Design review of a minibinder against Daphnia pulicaria major mite allergen Der p 23-like isoform X1

Target sequence: MKLPVRITPVSTVSPTPTPTSTTTTTQSPGTFICPSEFGFFPTGIPCDDDFWRCSNGLSYLMSCPPTTIWYQDQTICDYPYNVPGCA

Starting binder sequence: SPMLEKEADKIVAKAKGLSSSRAIIKVVKESVAKVAPGSDEEIEEMIRYIAQRMMKEKSIRKFFPGIDSEEDMVQMLAPAVFAYIDKLRAQ

Co-folded model of the target and the binder:
């Protein structure tokens, strides 16, 4: 007896290859209003590894790579021993 | 883009002769600005290629402790590059 042969298309949600994306950009949260169309701004937390990037008037929360923090005066991520008050 | 890739190769070659992370970042931002890519997407493409090549050069990586991936290097370079270019545009 041939039984009913059903090919069910199972499956398929590919298991999301979950990128461990540390999000390199996030949605603008709506609480930071860009002072300029372009620029880089601190979060207000001292020695923070996050900073705001403004582009076309929209804000994006960005993070420095591991081991570094935002240095506003130089507009770079730098090691804490190079950032006054953070070592 | 093959043209941006060639320019990035030149920039990394200059960076190999430098002796600090700040000097390397300075040359990168100034050199990308001189190439004057026409769009932010092209600037990001250059940064990514530069970071890819820098991660392959031990003579450069030794000045970037804790930067262990191409993406970390991108995040190290990008603010300096865009801030410098934005500063030039404002003048």
């Amino acid at each position: 007896m041939k039984l009913p042969v059903r090919i069910t298309p199972v499956s398929t949600v590919s298991p999301t290859p979950t990128p461990t994306s540390t999000t390199t950009t996030t949605q603008s949260p709506g609480t930071f209003i860009c002072p300029s169309e372009f620029g880089f701004f601190p979060t207000g937390i001292p020695c923070d590894d996050d900073f705001w990037r403004c582009s076309n008037g929209l804000s994006y929360l960005m993070s420095c790579p591991p081991t570094t923090i935002w240095y506003q005066d130089q507009t770079i991520c730098d090691y804490p021993y190079n950032v006054p008050g953070c070592a | 883009s093959p043209m941006l890739e060639k320019e990035a190769d030149k920039i990394v070659a200059k960076a190999k002769g430098l002796s600090s992370s700040r000097a390397i970042i300075k040359v990168v931002k100034e050199s990308v600005a001189k190439v004057a890519p026409g769009s932010d997407e092209e600037i990001e493409e250059m940064i990514r290629y530069i970071a890819q090549r820098m991660m392959k050069e031990k003579s450069i990586r030794k000045f970037f402790p804790g930067i262990d991936s191409e993406e970390d290097m991108v995040q190290m370079l990008a603010p300096a590059v865009f801030a410098y270019i934005d500063k030039l545009r404002a003048q």

Every verdict on binding came from a prediction, as did every structure, and neither was measured.

1. F63D+P65L was predicted to be harmful relative to the starting design, the first template. In the binder's helix 4, Phe63 had only grazed target Tyr79, and aspartate made no lasting contact. In the following loop, binder Pro65 had rested against that tyrosine and formed a backbone hydrogen bond to it, and leucine kept both interactions. So small a change in contacts did not explain the result, and the template stayed as it was.

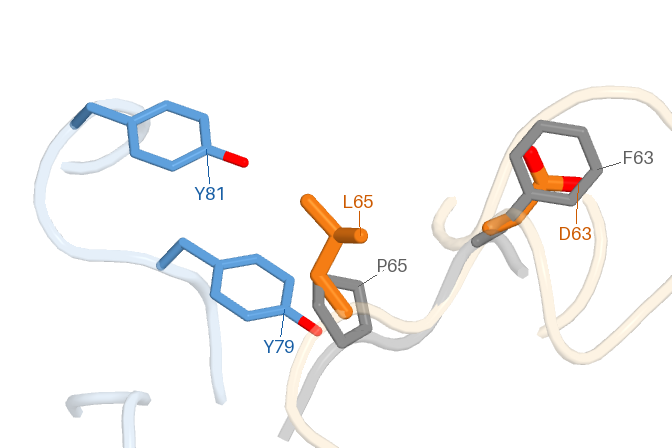
F63D+P65L is shown near target Tyr79 and Tyr81, with old side chains gray, new ones orange and target residues blue. Each close-up shows one of several predicted models, with close polar atoms joined by dashes; some don't hold up in repeat predictions, and the text doesn't count them.

2. F63N+F64E was predicted to destabilize the complex. Asparagine gave up the faint contact of binder Phe63 with target Tyr79, while glutamate at loop position 64 turned a similarly faint contact into a hydrogen bond. Replacing two neighboring aromatic rings with polar groups may have cost the binder more in internal packing than that bond returned.

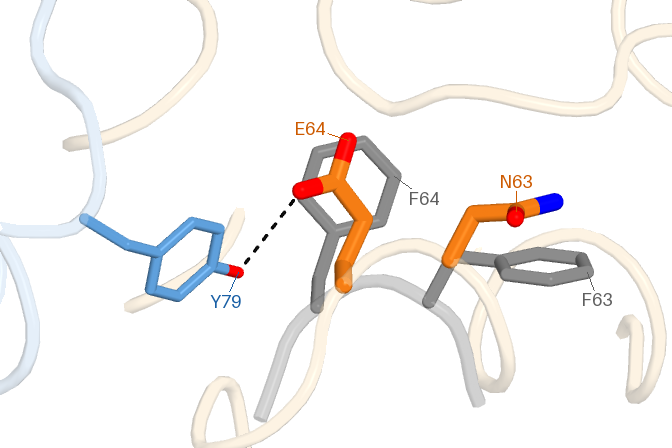
F63N+F64E is shown beside target Tyr79.

3. For R22H+P65D, the predicted effect was harmful. Binder Arg22, in helix 2, had formed a salt bridge with target Asp78, whereas the shorter, mostly neutral histidine only brushed target Ile76 and Asp78. Binder Asp65 made backbone hydrogen bonds to target Thr67 and Tyr79 but lacked proline's packing against the tyrosine. Either loss could have been responsible.

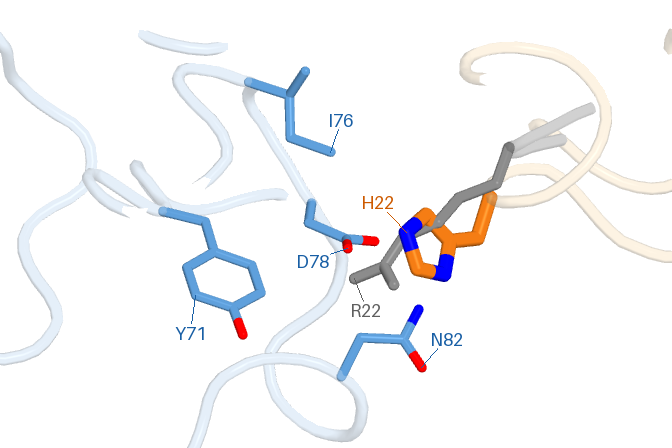
R22H is shown with target Tyr71, Ile76, Asp78 and Asn82.

4. M76F+A80H was predicted to destabilize the complex severely. In the binder's helix 5, Met76 had nestled among target Pro65, Thr68, Cys77 and Tyr79, while Ala80 lay just within reach of target Thr75 and Ile76. The variant could not be placed reliably on the target, so its contacts were unknown. Two rigid rings may have overfilled space that suited a flexible chain and a methyl group.

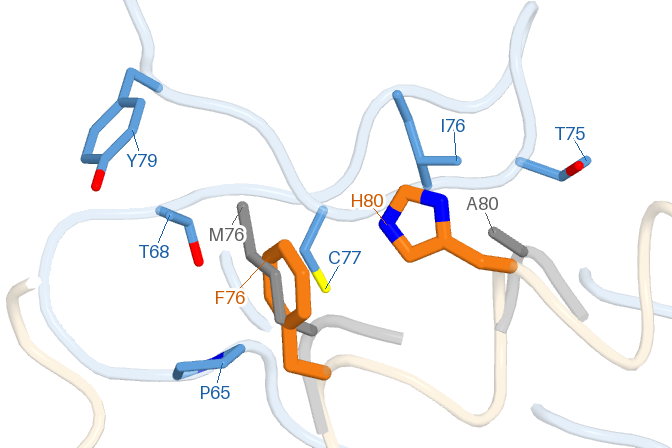
M76F+A80H is shown with target Pro65, Thr68, Thr75, Ile76, Cys77 and Tyr79.

5. S21M+A78V was predicted to be helpful, and this variant became the template. Binder Ser21 in helix 2 had made no steady contact, but methionine lay against target Asp78 and Tyr79. In helix 5, valine just reached target Arg53, which binder Ala78 had not, while binder Met76 lost its packing on target Tyr79. The longer, nonpolar side chain at position 21 plausibly buried more target surface, although neither edit was tested alone.

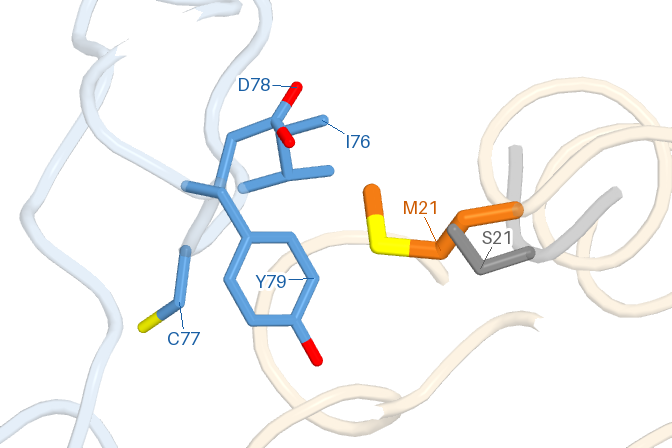
S21M is shown alongside target Ile76, Cys77, Asp78 and Tyr79.

6. I67M+D72I was predicted to be harmless, but brought no gain and was not kept. At binder loop position 67, methionine preserved isoleucine's packing against target Pro65 and added target Tyr79. In helix 5, Asp72 had also leaned on target Pro65, whereas isoleucine only skimmed it and the adjacent Pro66. Binder Gln75 gained hydrogen bonds to the backbone of target Ser63 and Cys64, so gains and losses may have offset each other.

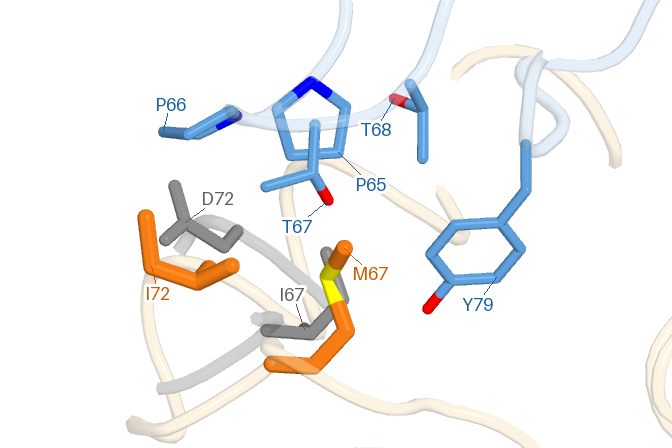
I67M+D72I is shown with target Pro65, Pro66, Thr67, Thr68 and Tyr79.

7. F63V+E71L left the predicted stability about the same, and the template was retained. Valine dropped the marginal contact between binder Phe63 and target Tyr79, and position 71 in helix 5 had no steady target partner as either glutamate or leucine. This suggested that the ring at position 63 contributed little to the interface.

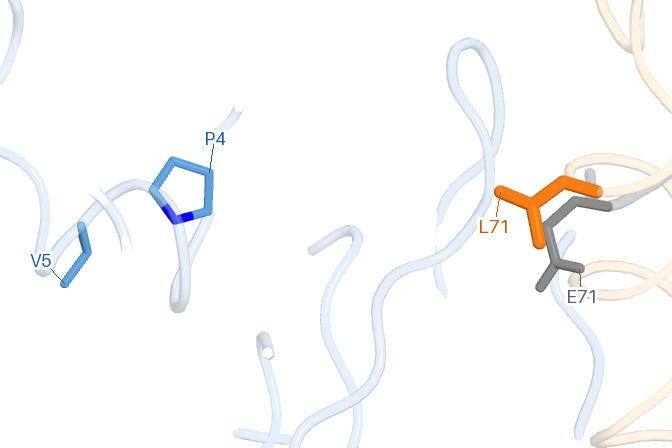
E71L is shown with target Pro4 and Val5.

8. V78K+A83I, both in helix 5, was predicted to be very harmful. Lysine lost the light touch of binder Val78 on target Arg53. Binder Ala83 had sat against target Phe40 and Thr75, and isoleucine kept both while adding Gly39. These contacts hardly accounted for so large a penalty. Crowding by the branched isoleucine was one possible cause, and a new positive charge near target Arg53 was another.

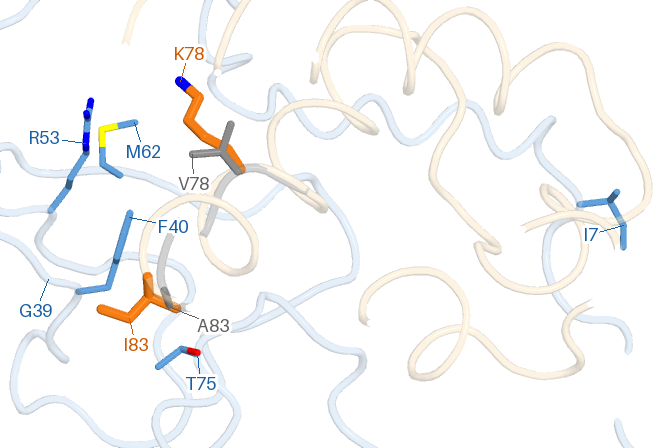
V78K+A83I is shown with target residues including Gly39, Phe40, Arg53 and Thr75.

9. The prediction for F63I+A83M was a less stable complex. Binder Ile63 grazed target Tyr79 as phenylalanine had, and Met83 kept alanine's target partners, Phe40 and Thr75. Binder Glu44 even gained a salt bridge to target Arg53, and binder Phe82 reached target Phe38. Since a similar residue, valine, had been tolerated at position 63, extra bulk at 83 was the likelier cause.

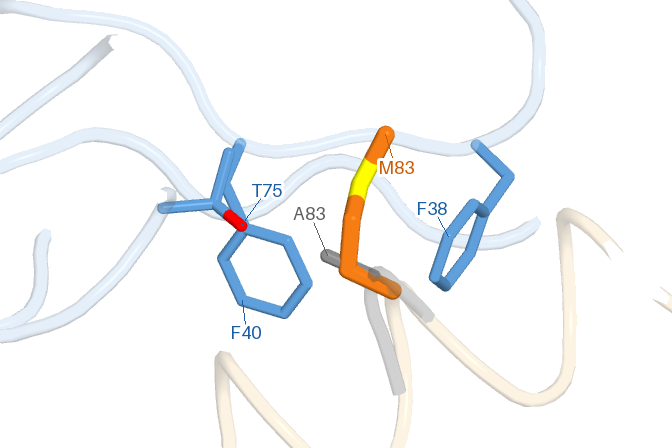
A83M is shown with target Phe38, Phe40 and Thr75.

10. P65L+D72Q was predicted to be harmful. Binder Leu65 retained both of proline's interactions with target Tyr79 and added a backbone hydrogen bond to target Thr67. Binder Gln72 extended aspartate's packing from target Pro65 to Pro66, and binder Glu44 paired with target Arg53. The added contacts left the outcome unexplained, though proline's ring may have been holding the binder loop in a useful shape.

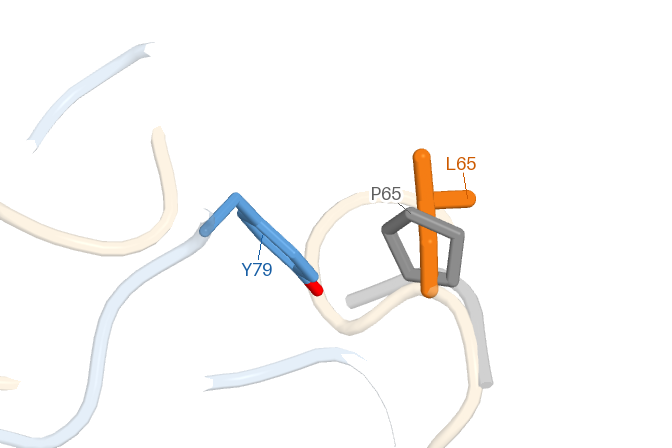
P65L is shown next to target Tyr79.

11. M21Q+P79R was predicted to destabilize the complex greatly. Binder Met21 had covered target Asp78 and Tyr79, and binder Pro79 in helix 5 had fitted against the target's aromatic cluster of Phe40, Phe51 and Trp70. No dependable bound arrangement emerged for the variant. A long, charged arginine probably suited that cluster poorly, but the polar glutamine at position 21 could have contributed.

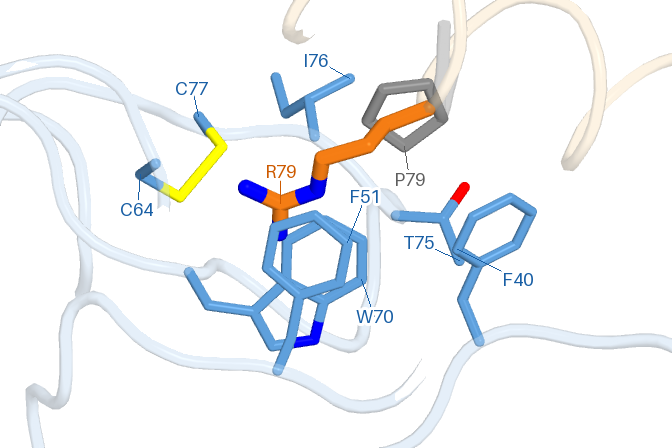
P79R is shown near target Phe40, Phe51 and Trp70, with the variant laid onto the template's pose.

12. Q75Y+D86L came out as harmless in the prediction, with no advantage to carry forward. In helix 5, tyrosine kept the contact of binder Gln75 with target Pro65 and spread onto target Arg6 and Met62. Leucine lay against target Phe38, just as binder Asp86 had. More hydrophobic surface at these two positions apparently offered no net benefit.

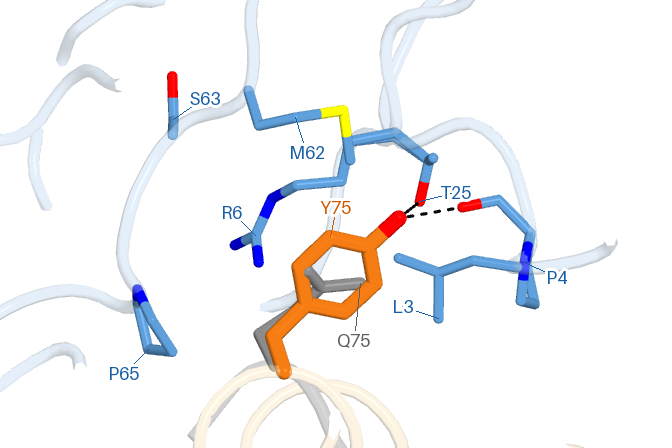
Q75Y is shown with target residues including Arg6, Met62 and Pro65.

13. R48S+P65L was predicted to destabilize the complex. Position 48 in the binder's helix 3 had no persistent target contact before or after. Binder Leu65 made backbone hydrogen bonds to target Thr67 and Tyr79 but lost proline's packing on the tyrosine. Leucine here had now fared worse with three different companion edits, which implicated it without isolating it.

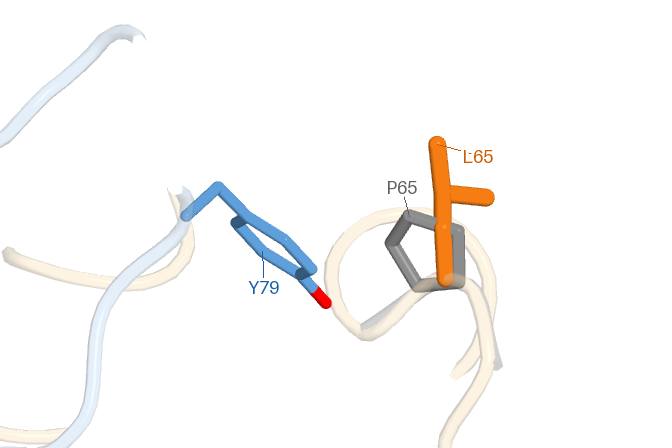
P65L is shown by target Tyr79, with the template laid onto the variant's pose.

14. E41V+Q75K was predicted to stabilize the complex, and both edits entered the template. Binder position 41 in helix 3 made no steady target contact in either form, and Lys75 rested on target Pro65 as glutamine had. The contacts did not explain the gain. Both edits made the binder's net charge more positive, which might have suited a target that is acidic overall.

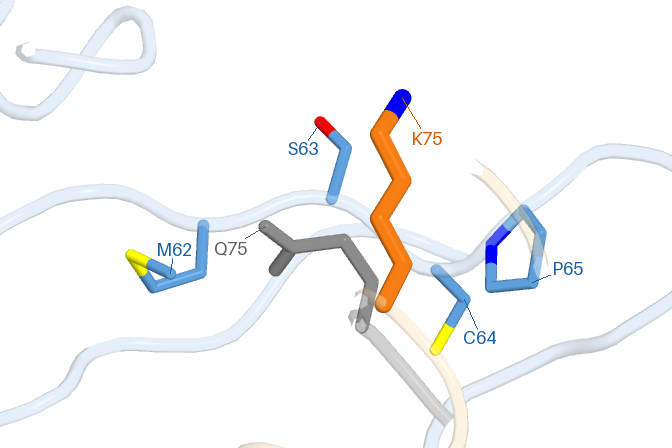
Q75K is shown with target Met62, Ser63, Cys64 and Pro65.

15. With K29R+D86E, the predicted effect was helpful, and the variant became the template. In helix 2, Arg29 formed a hydrogen bond to target Thr75, where lysine had found no steady partner. Binder Glu86 kept aspartate's packing against target Phe38 and added a salt bridge to target Arg53, plausibly because of its extra methylene. Binder Arg22 also settled against target Tyr71. The benefit could have come from either edit or both.

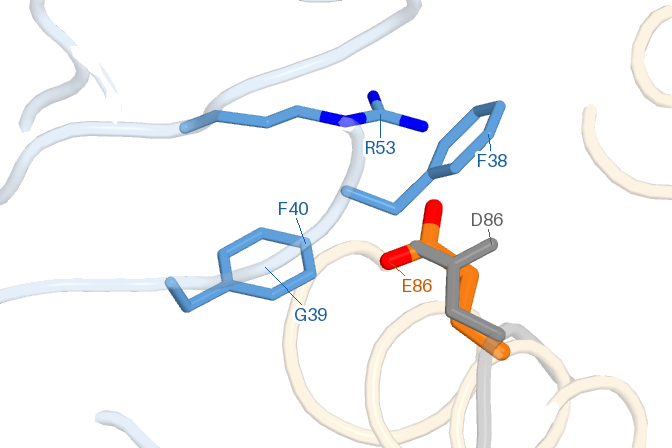
D86E is shown with target Phe38, Gly39, Phe40 and Arg53.

16. R29Y+A83G was predicted to be harmful. Tyrosine lost the hydrogen bond from binder Arg29 to target Thr75, and glycine kept only a trace of alanine's packing on target Phe40 and Thr75. Binder Glu44 gained a salt bridge to target Arg53, and binder Ala80 and Glu86 formed hydrogen bonds to the backbone of target Thr75 and Gly39, respectively. These apparently did not repay the losses, and glycine may also have loosened helix 5.

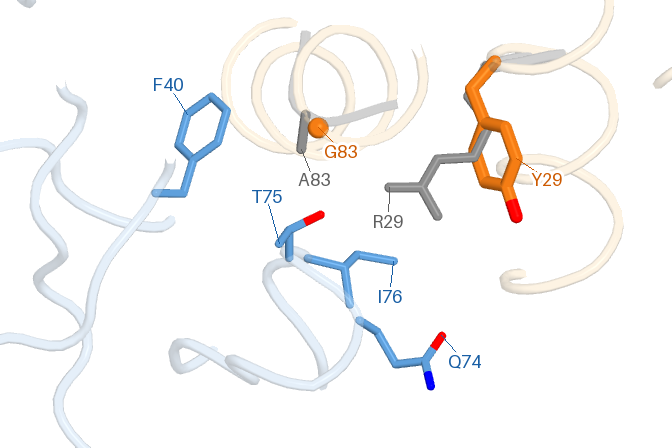
R29Y+A83G is shown with target Phe40, Gln74, Thr75 and Ile76.

17. A large destabilization was predicted for R22S+V78A. Binder Arg22 had lain against target Tyr71 and Ile76 while pairing with Asp78, and serine kept none of this. Alanine gave up the slight contact of binder Val78 with target Arg53, and the binder shifted on the target. Losing the arginine was probably the larger cost, given how much more it had touched.

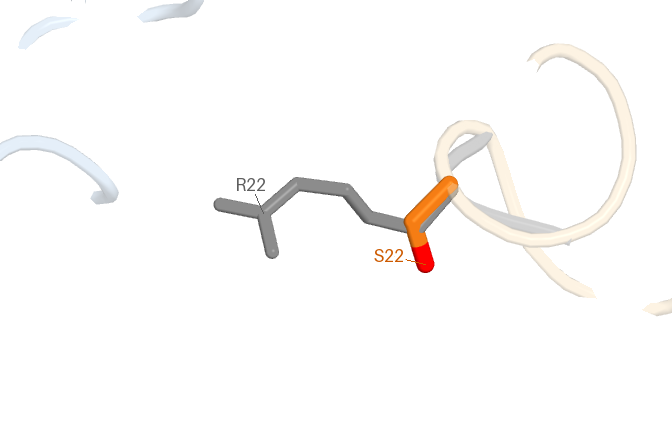
R22S is shown with the template laid onto the variant's pose.

18. P65I+I67Q was predicted to be harmless but no better, so the template stood. Binder Ile65 kept proline's interactions with target Tyr79 and added a backbone hydrogen bond to target Thr67. Binder Gln67 still lay against target Pro65 and gained hydrogen bonds to target Thr67 and the backbone of target Pro66. Binder Met21 regained contact with target Asp78, and binder Phe63 made a backbone hydrogen bond to target Tyr79. These additions may have compensated for removing the proline.

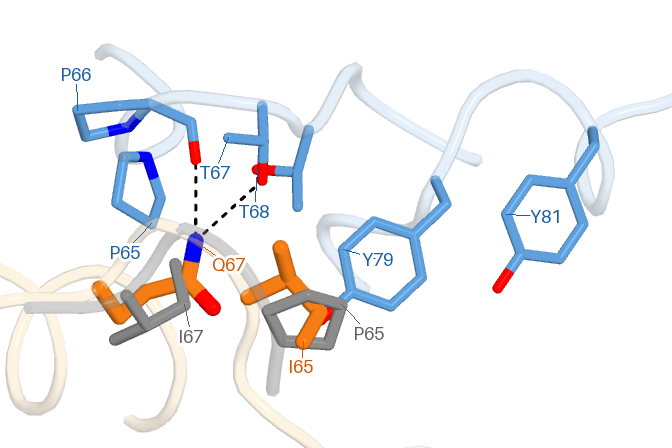
P65I+I67Q is shown with target residues including Pro65, Pro66, Thr67 and Tyr79.

The best design was variant 15, which carried S21M+K29R+E41V+Q75K+A78V+D86E. It was predicted to form a far more stable complex than the starting design, and its interface was modelled with confidence.

Final binder sequence: SPMLEKEADKIVAKAKGLSSMRAIIKVVRESVAKVAPGSDVEIEEMIRYIAQRMMKEKSIRKFFPGIDSEEDMVKMLVPAVFAYIEKLRAQ

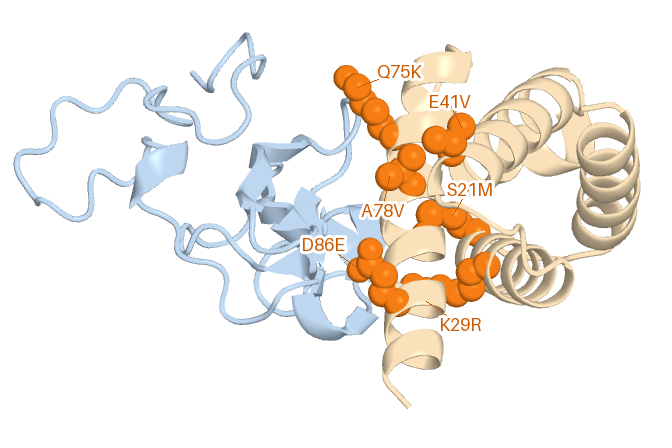
The whole final complex is shown with the target pale blue, the binder pale orange and side chains that differ from the start as orange spheres.

The predictions favored an interface carried by the binder's helix 5, with compact or flexible nonpolar residues at its center. Binder Met76 lay against target Pro65, Thr68 and Cys77, binder Pro79 against target Phe40, Phe51 and Trp70, and binder Ala83 against target Phe40 and Thr75. Binder Phe82, never edited, covered target Phe40 and Arg53. Toward the ends of this helix, Asp72 and Lys75 met target Pro65, and Glu86 supplied an acid long enough to reach target Arg53.

On helix 2, the predictions favored methionine at 21 against target Tyr79, arginine at 22 paired with target Asp78, and arginine at 29 donating a hydrogen bond to target Thr75. In the binder's loop, Pro65 on target Tyr79 and Ile67 on target Pro65 completed the site, although isoleucine and glutamine together served about as well.

The predictions argued against shortening binder Arg22, putting leucine or aspartate at 65, making 63 polar, or making 83 either larger or smaller than alanine. Variants with rings at 76 and 80, lysine at 78 or arginine at 79 were among the most strongly disfavored. Because every variant carried two edits, these preferences for individual positions remained inferences, and extra contacts alone were a poor guide to predicted stability.